The target was an N-acetyltransferase from a Tissierellia bacterium.

Target sequence: MYLLLNTSYKIKMEFKEYRSFYLGEIKDCLAEIRFTHRDENIIAAESTKVSETLKGQGVGKKLVEKLVNYARNEKKKIIPVCPFVVATFEKTPEYADVWQKE

Starting nanobody, numbered sequentially along the chain: QVQLQESGGGLVQAGGSLRLSCAASGNISDYDFLGWYRQAPGKERELVASIDDDGTAGYADSVKGRFTISRDNAKNTVYLQMNSLKPEDTAVYYCAALQFALGVIPRRSGKTSVYWGQGTQVTVSS

The predicted pose of the binder on its target:
Amino acid sequence: MYLLLNTSYKIKMEFKEYRSFYLGEIKDCLAEIRFTHRDENIIAAESTKVSETLKGQGVGKKLVEKLVNYARNEKKKIIPVCPFVVATFEKTPEYADVWQKE
Amino acid sequence: QVQLQESGGGLVQAGGSLRLSCAASGNISDYDFLGWYRQAPGKERELVASIDDDGTAGYADSVKGRFTISRDNAKNTVYLQMNSLKPEDTAVYYCAALQFALGVIPRRSGKTSVYWGQGTQVTVSS
């Protein structure tokens, strides 16, 4: 905990740890999918980013695949929060095993 | 860990062509993407072409239609065919191998996701 009191939004952001599957430099990545742990068995896929140069190469779907494989290996379920992840899960019956409906 | 060595750079007249090659010491099939970056004097390094393990390629708008990235897994080599070269294409060109990595935010810690070659100079004279 870094900044206390009177800045509860900032404190929440500093406590909210994200993990990311990313491509490129961690400080300035070309693509990433960010996720958080809702509990020890559930992760939430919060957002995705893909640079313009990578468009058309299926990078977003590859990011989701990495997250799905991670969840399977960790015996966890995924809540798709990011609209792209929701759409990908809706189109991919093979991901039903990790899909945590809210 | 892959090591990458570029070759084929040089001086060329505007309108000309060059073919860059990138030889890898490791198996290029182990990486999610292979790409070519360039860095002009005073500018940040930019991705100009990328190719995935299925052979699907992507290009920056500034080079679309003029540059072609390809890979030869048997020769463990990545190529960049550069046609219709312009003085604006003058830069050091870097081969790169990219793999998805897991990292922690906001601390921005994680495994290496990019491996760089040494670079090769391309100079396009007007």
């Amino acid at each position: 905990m870094y900044l206390l009191l009177n800045t509860s939004y900032k404190i929440k952001m500093e406590f909210k740890e994200y993990r990311s599957f990313y491509l490129g430099e961690i400080k300035d990545c070309l693509a990433e999918i960010r996720f958080t742990h809702r509990d020890e068995n559930i992760i939430a896929a919060e957002s995705t980013k893909v640079s313009e140069t990578l468009k058309g190469q299926g990078v977003g779907k590859k990011l989701v695949e990495k997250l799905v494989n991670y969840a399977r290996n960790e015996k966890k379920k995924i809540i798709p929060v990011c609209p792209f992840v929701v759409a990908t899960f809706e189109k991919t019956p093979e991901y039903a095993d990790v899909w945590q409906k809210e | 860990q892959v090591q990458l060595q570029e070759s084929g750079g040089g001086l060329v007249q505007a309108g000309g062509s060059l073919r860059l090659s990138c030889a890898a010491s490791g198996n290029i099939s182990d990486y999610d993407f292979l790409g070519w970056y360039r860095q002009a004097p005073g500018k940040e390094r930019e991705l100009v072409a990328s190719i995935d393990d299925d052979g699907t390629a992507g290009y920056a708008d500034s080079v679309k239609g003029r540059f072609t990235i390809s890979r030869d897994n048997a020769k463990n080599t990545v190529y960049l065919q550069m046609n219709s070269l312009k003085p604006e294409d003058t830069a050091v060109y870097y081969c790169a191998a990219l793999q998805f990595a897991l990292g922690v935010i906001p601390r921005r810690s994680g495994k290496t996701s990019v491996y760089w070659g040494q670079g090769t100079q391309v100079t396009v004279s007007s």

All structures and effects on binding were computer predictions, not measurements.

The first mutant, with threonine in place of Leu98 and leucine in place of Phe100 in the nanobody's CDR3, was a poorer predicted binder than the starting design, which remained the reference. Thr98 still touched target Leu23. Phe100 had lain against target Leu23, Val59, Lys62, Leu63 and Lys66, whereas leucine missed Val59 and Lys62. Thinner coverage of this patch may have mattered, though either mutation could have been responsible.

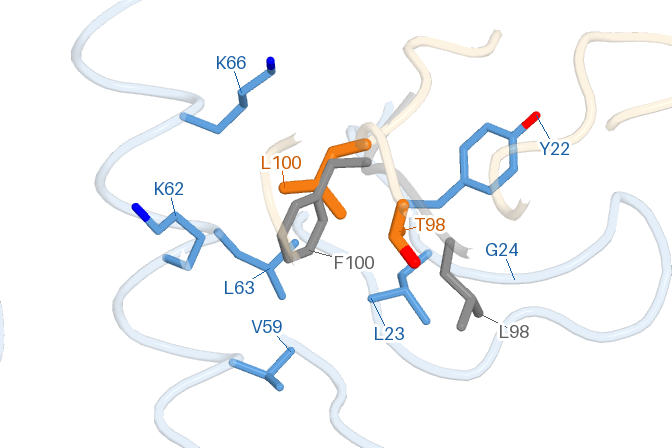
Thr98 and Leu100 near target Leu23, Lys62, Leu63 and Lys66, with old side chains gray, new ones orange and target residues blue. Only one of the repeated predictions is pictured each time, with dashes for its possible hydrogen bonds; the description keeps to bonds found in a majority of the models.

Methionine in place of Ile105, in CDR3, left predicted binding about the same and was not kept. It traded a contact with target Arg34 for one with Ile26 and preserved the backbone hydrogen bond to target Tyr18, a bond that needs no particular side chain.

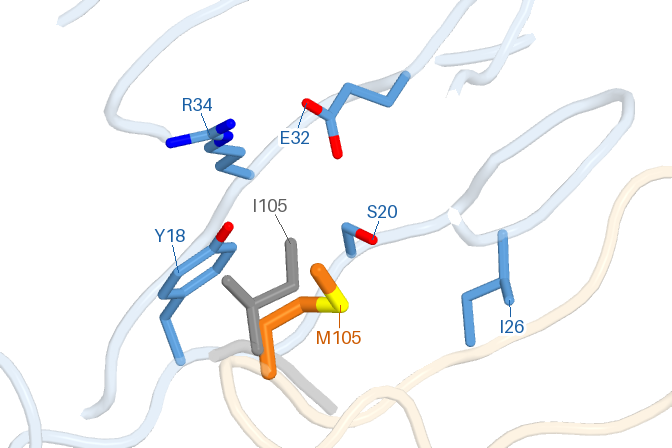
Methionine in place of Ile105, near target Tyr18, Ile26 and Arg34.

Tryptophan in place of Leu102, also in CDR3, gave a poorer predicted binder and was dropped. Leucine had touched both Phe21 and Phe35 of the target, but tryptophan met only Phe21. The binder also lost contacts with target Leu30 and Gln57, suggesting that the large ring disturbed the wider fit.

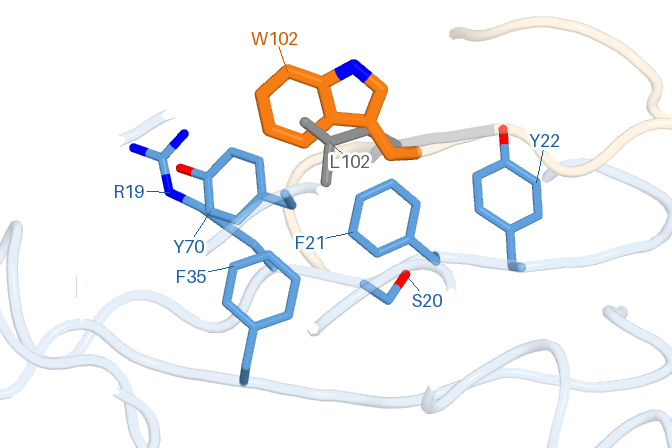
Tryptophan in place of Leu102, near target Phe21 and Phe35.

With valine in place of Phe100 and alanine in place of Ser113, both in CDR3, the mutant was a comparable predicted binder, and the reference stood. Valine gave up target Val59 and Lys62 but reached Phe21. Alanine, lacking serine's hydroxyl, bonded to target Gly24 through its own backbone and touched Tyr22 and Leu23. Gains and losses may have canceled.

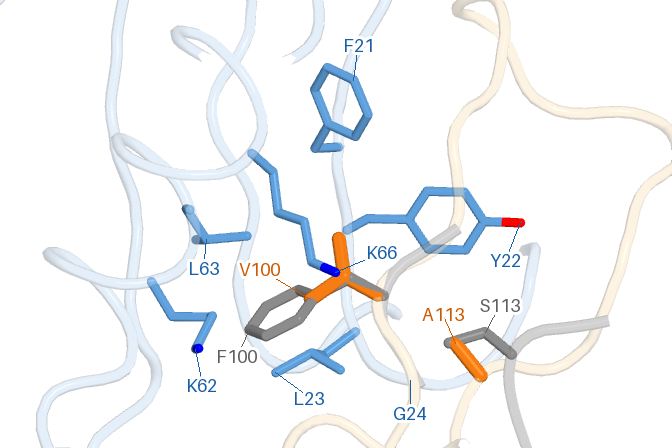
Val100 and Ala113 near target Phe21, Leu23 and Gly24.

Asparagine in place of Asp52, in CDR2, together with isoleucine in place of Phe100, made a better predicted binder that became the reference. Position 52 exchanged a salt bridge to target Lys62 for a hydrogen bond to the backbone of Gln57, which an amide can donate and a carboxylate cannot. Isoleucine lost target Val59 but added Phe21 while holding Leu23, Lys62, Leu63 and Lys66. Either change could have supplied the gain.

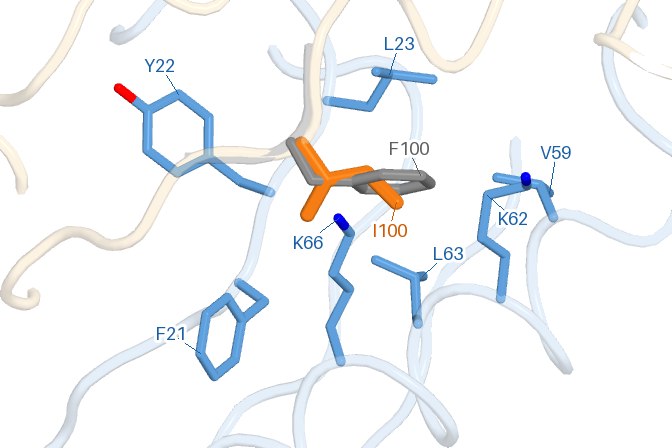
Isoleucine in place of Phe100, near target Phe21, Leu23 and Leu63.

A better predicted binder also came from asparagine in place of Thr56, in CDR2, and valine in place of Ala101, in CDR3, and both were carried forward. The hydrogen bond from position 56 to target Gln57 survived, as did the backbone pairing of position 101 with target Tyr22. Binder Leu102 newly touched target Tyr70. Valine favors extended backbones and may have steadied the pairing, but the contacts did not settle the cause.

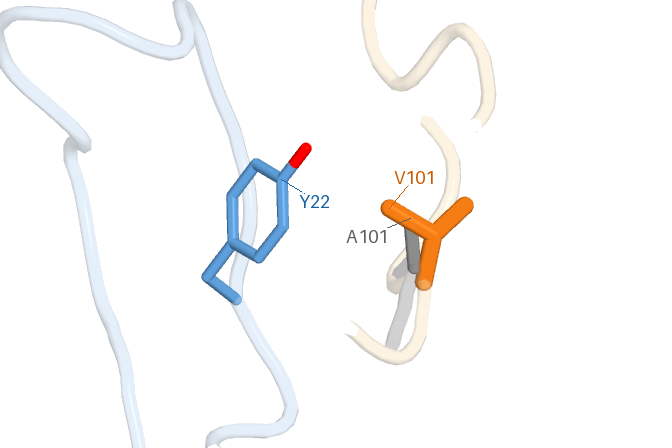
Valine in place of Ala101, beside target Tyr22.

Glutamate in place of Asp53, in CDR2, made little difference to predicted binding and was set aside. Both acids formed a salt bridge with target Lys62, so the extra length apparently added nothing.

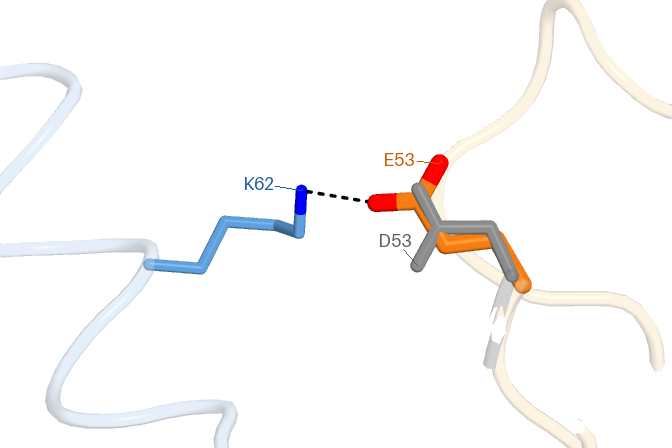
Glutamate in place of Asp53, beside target Lys62.

The mutant carrying phenylalanine in place of Leu102 and tyrosine in place of Val114, both in CDR3, was a far poorer predicted binder and was discarded. Phe102 kept target Phe21 and Phe35 while swapping Tyr70 for Arg19. Tyr114 gained a hydrogen bond to target Glu25, but the binder's framework lost contacts with Glu25 and Leu30. The added bulk may have shifted the nanobody, despite the new bond.

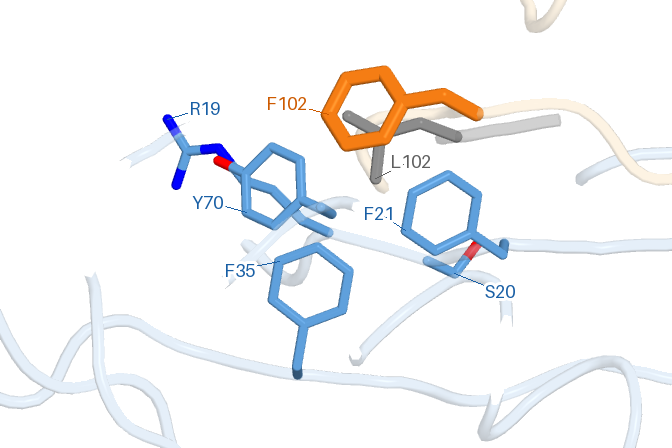
Phenylalanine in place of Leu102, near target Arg19, Phe21, Phe35 and Tyr70.

Leucine in place of Phe33, in CDR1, produced a better predicted binder and the new reference. The ring had touched target Leu23, Gln57 and Val59, while leucine sat against Leu23 and Leu54. This mutation was made alone, so it earned the credit, perhaps because a smaller aliphatic side chain fitted better between two leucines.

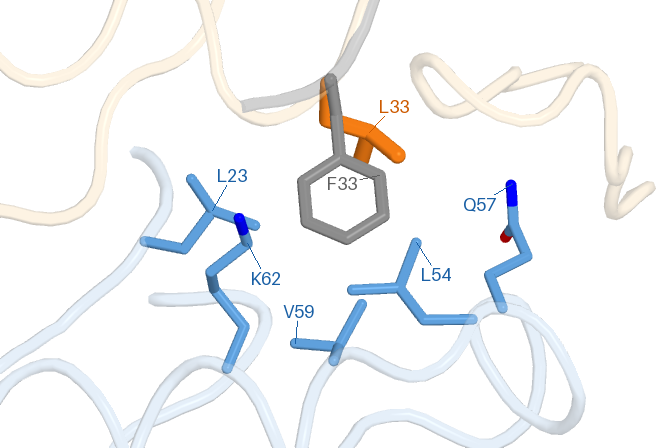
Leucine in place of Phe33, near target Leu23, Leu54, Gln57 and Val59.

Valine in place of Leu102 and phenylalanine in place of Ser113 yielded a much poorer predicted binder, and neither was kept. Valine still reached target Phe21 and Phe35. Phe113, however, lost serine's hydrogen bond to the backbone of target Gly24 and found no lasting contact, making it the more visible suspect.

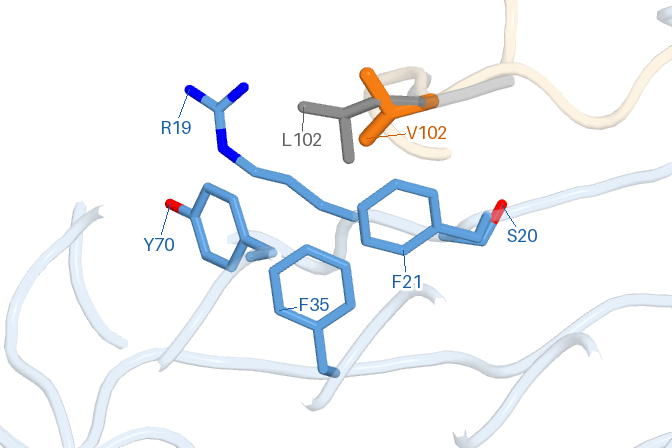
Valine in place of Leu102, near target Phe21 and Phe35.

With serine in place of Asn56 and phenylalanine in place of Ile100, the design was a poorer predicted binder than the reference, which stayed. Serine preserved the contacts with target Gln57, while phenylalanine touched target Tyr22 instead of Phe21. This hinted that isoleucine had contributed to the earlier gain, without proving it.

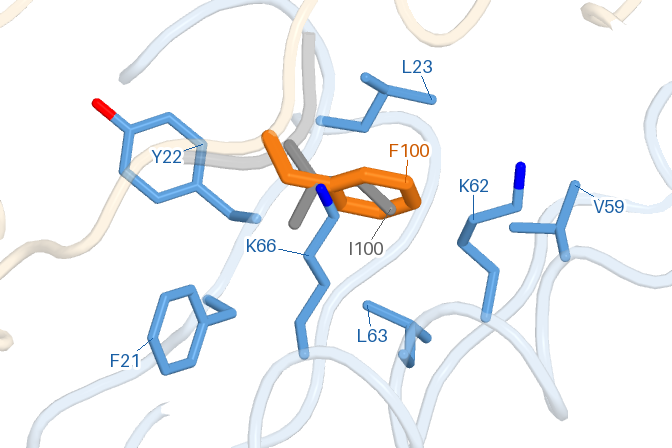
Phenylalanine in place of Ile100, near target Phe21, Tyr22 and Leu23.

Proline in place of Ala57, in CDR2, and arginine in place of Ile105 gave an about equally good predicted binder and were not adopted. Position 57 only grazed the target either way. Arg105 kept the backbone bond to target Tyr18, left Arg19, Ser20 and Arg34, and formed a salt bridge with Glu32. Meanwhile binder Arg107 lost target Ser20 and Tyr22 and met Glu17, so contacts seemed to be redistributed without net benefit.

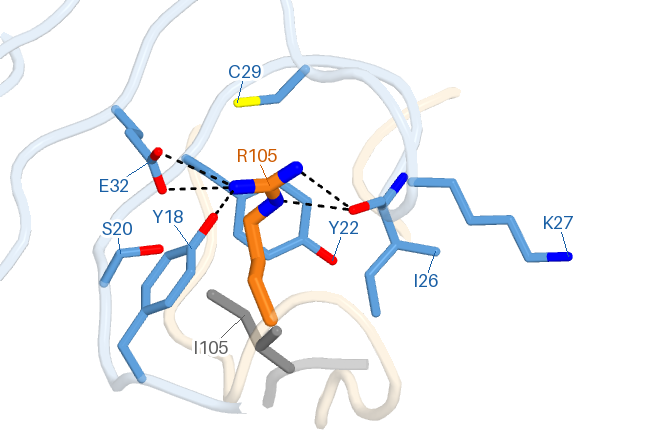
Arginine in place of Ile105, near target Tyr18, Ile26 and Glu32.

Predicted binding was essentially unchanged by proline in place of Leu102 and valine in place of Ile105, so the reference held. Proline touched target Phe21 but not Phe35, showing that the latter contact was dispensable in this mutant. Valine retained only target Arg34 and the backbone bond to Tyr18, a bond shared by every residue tried there.

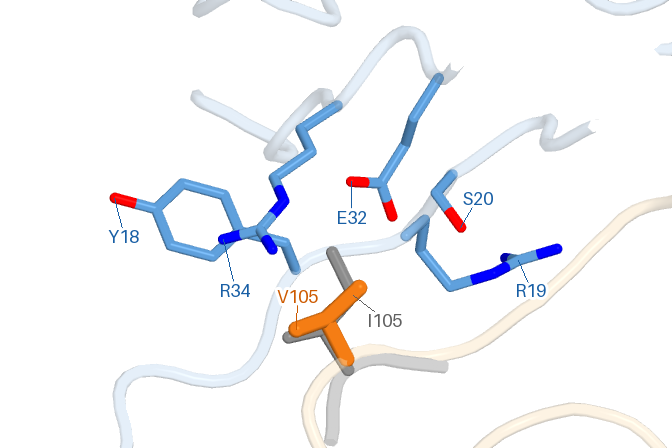
Valine in place of Ile105, near target Tyr18 and Arg34.

Tryptophan in place of Leu33, combined with leucine in place of Ile100, made a far poorer predicted binder and was rejected. Trp33 left target Leu54 for Val59 and Lys62, and Leu100 lost target Phe21 and Lys62. Binder Ser50 and Asn56 each lost a hydrogen bond to target Gln57, so the large ring may have displaced CDR2, although the two mutations were not separated.

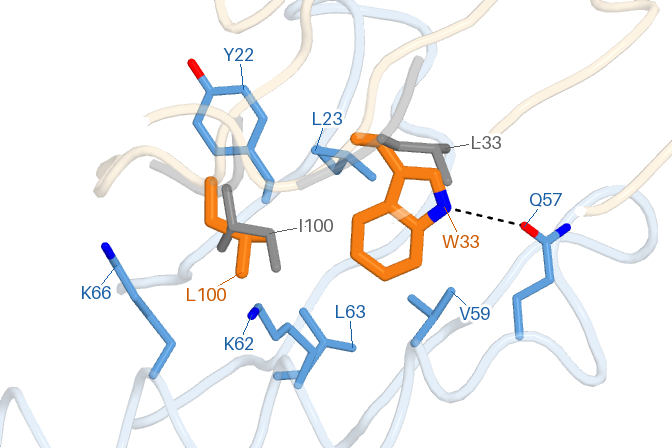
Trp33 and Leu100 near target Leu23, Gln57, Val59 and Lys62.

The pairing of tyrosine in place of Gly58, in CDR2, with valine in place of Leu102 was a much poorer predicted binder and went no further. Glycine had hardly met the target, whereas tyrosine pressed against target Thr53. Binder Leu33 lost both its leucine partners, and Val102 missed target Phe35. Crowding by tyrosine was plausible, but valine had now appeared in two large setbacks and could not be cleared.

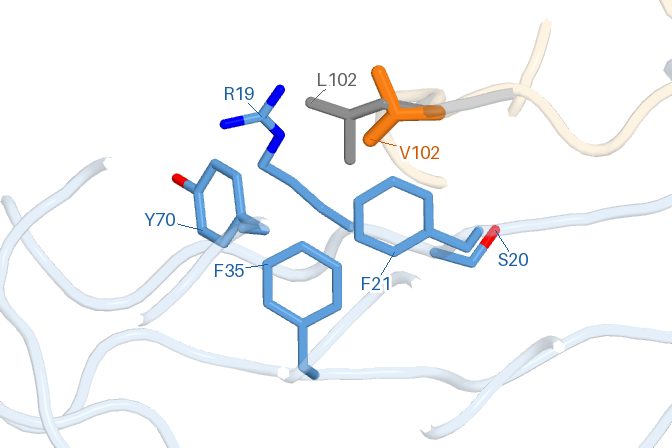
Valine in place of Leu102, near target Phe21 and Phe35.

Tyrosine in place of Gln99, in CDR3, and histidine in place of Ser113 resulted in a poorer predicted binder, leaving the reference unchanged. Position 99 only brushed target Tyr22 and Leu23 before and after. Histidine lost the hydrogen bond to target Gly24, the likelier cost.

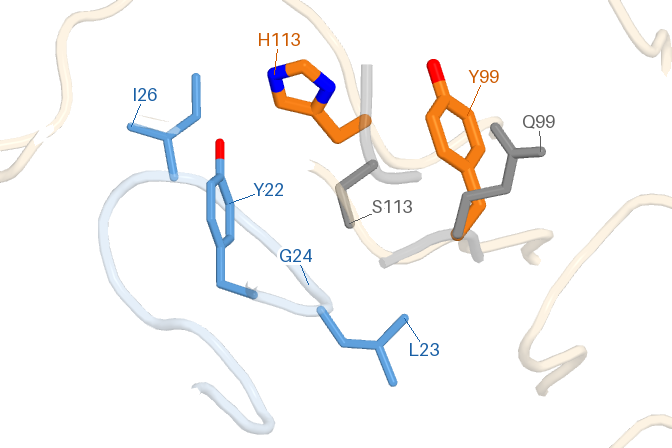
Tyr99 and His113 near target Tyr22, Leu23 and Gly24.

With leucine in place of Ala57 and tyrosine in place of Ser113, the mutant was a far poorer predicted binder and was not retained. Position 57 stayed marginal, while Tyr113 lost the bond to target Gly24 and made no stable contact. Every ring tried at 113 had broken this bond, whereas alanine had kept a link, suggesting room for only a small residue.

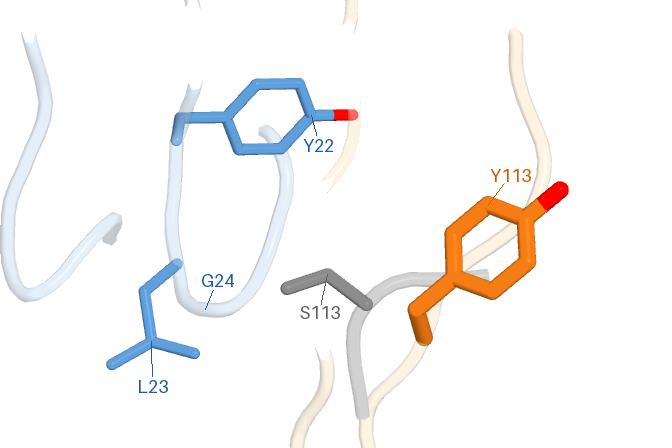
Tyrosine in place of Ser113, near target Tyr22, Leu23 and Gly24.

The best design overall carried Leu33, Asn52, Asn56, Ile100 and Val101. It was a far better predicted binder than the start, with a confidently modelled interface.

Its sequence was: QVQLQESGGGLVQAGGSLRLSCAASGNISDYDLLGWYRQAPGKERELVASINDDGNAGYADSVKGRFTISRDNAKNTVYLQMNSLKPEDTAVYYCAALQIVLGVIPRRSGKTSVYWGQGTQVTVSS

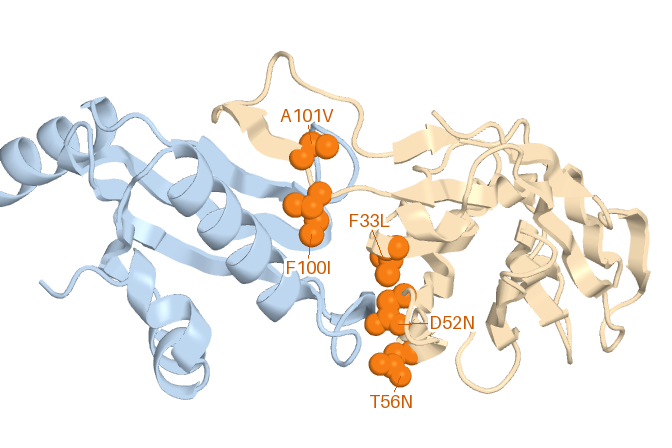
The final complex, with the target pale blue, the binder pale orange and side chains that differ from the start as orange spheres.

The predictions favored a CDR3 that ran along the target's strand edge, with binder Val101, Gly103 and Ile105 pairing their backbones with target Tyr22, Ser20 and Tyr18. Around this, they favored medium-sized aliphatic side chains: binder Leu33 against target Leu23 and Leu54, Ile100 among target Phe21, Leu23 and Leu63, and Leu102 against target Phe21 and Phe35. Only the gain from Leu33 was shown in isolation.

The preferred polar contacts came from binder Ser50, Asn52 and Asn56, hydrogen bonding to target Gln57, and from a small residue at 113 bonding to target Gly24. Binder position 105 tolerated varied side chains, and 53 accepted either acid. The predictions argued against tryptophan at 102 and, on the evidence of paired mutations, against rings at 58, 113 and 114, tryptophan at 33, leucine at 100, and phenylalanine or valine at 102. Across these mutants, extra bulk tended to accompany poorer predicted binding, even when it made new contacts.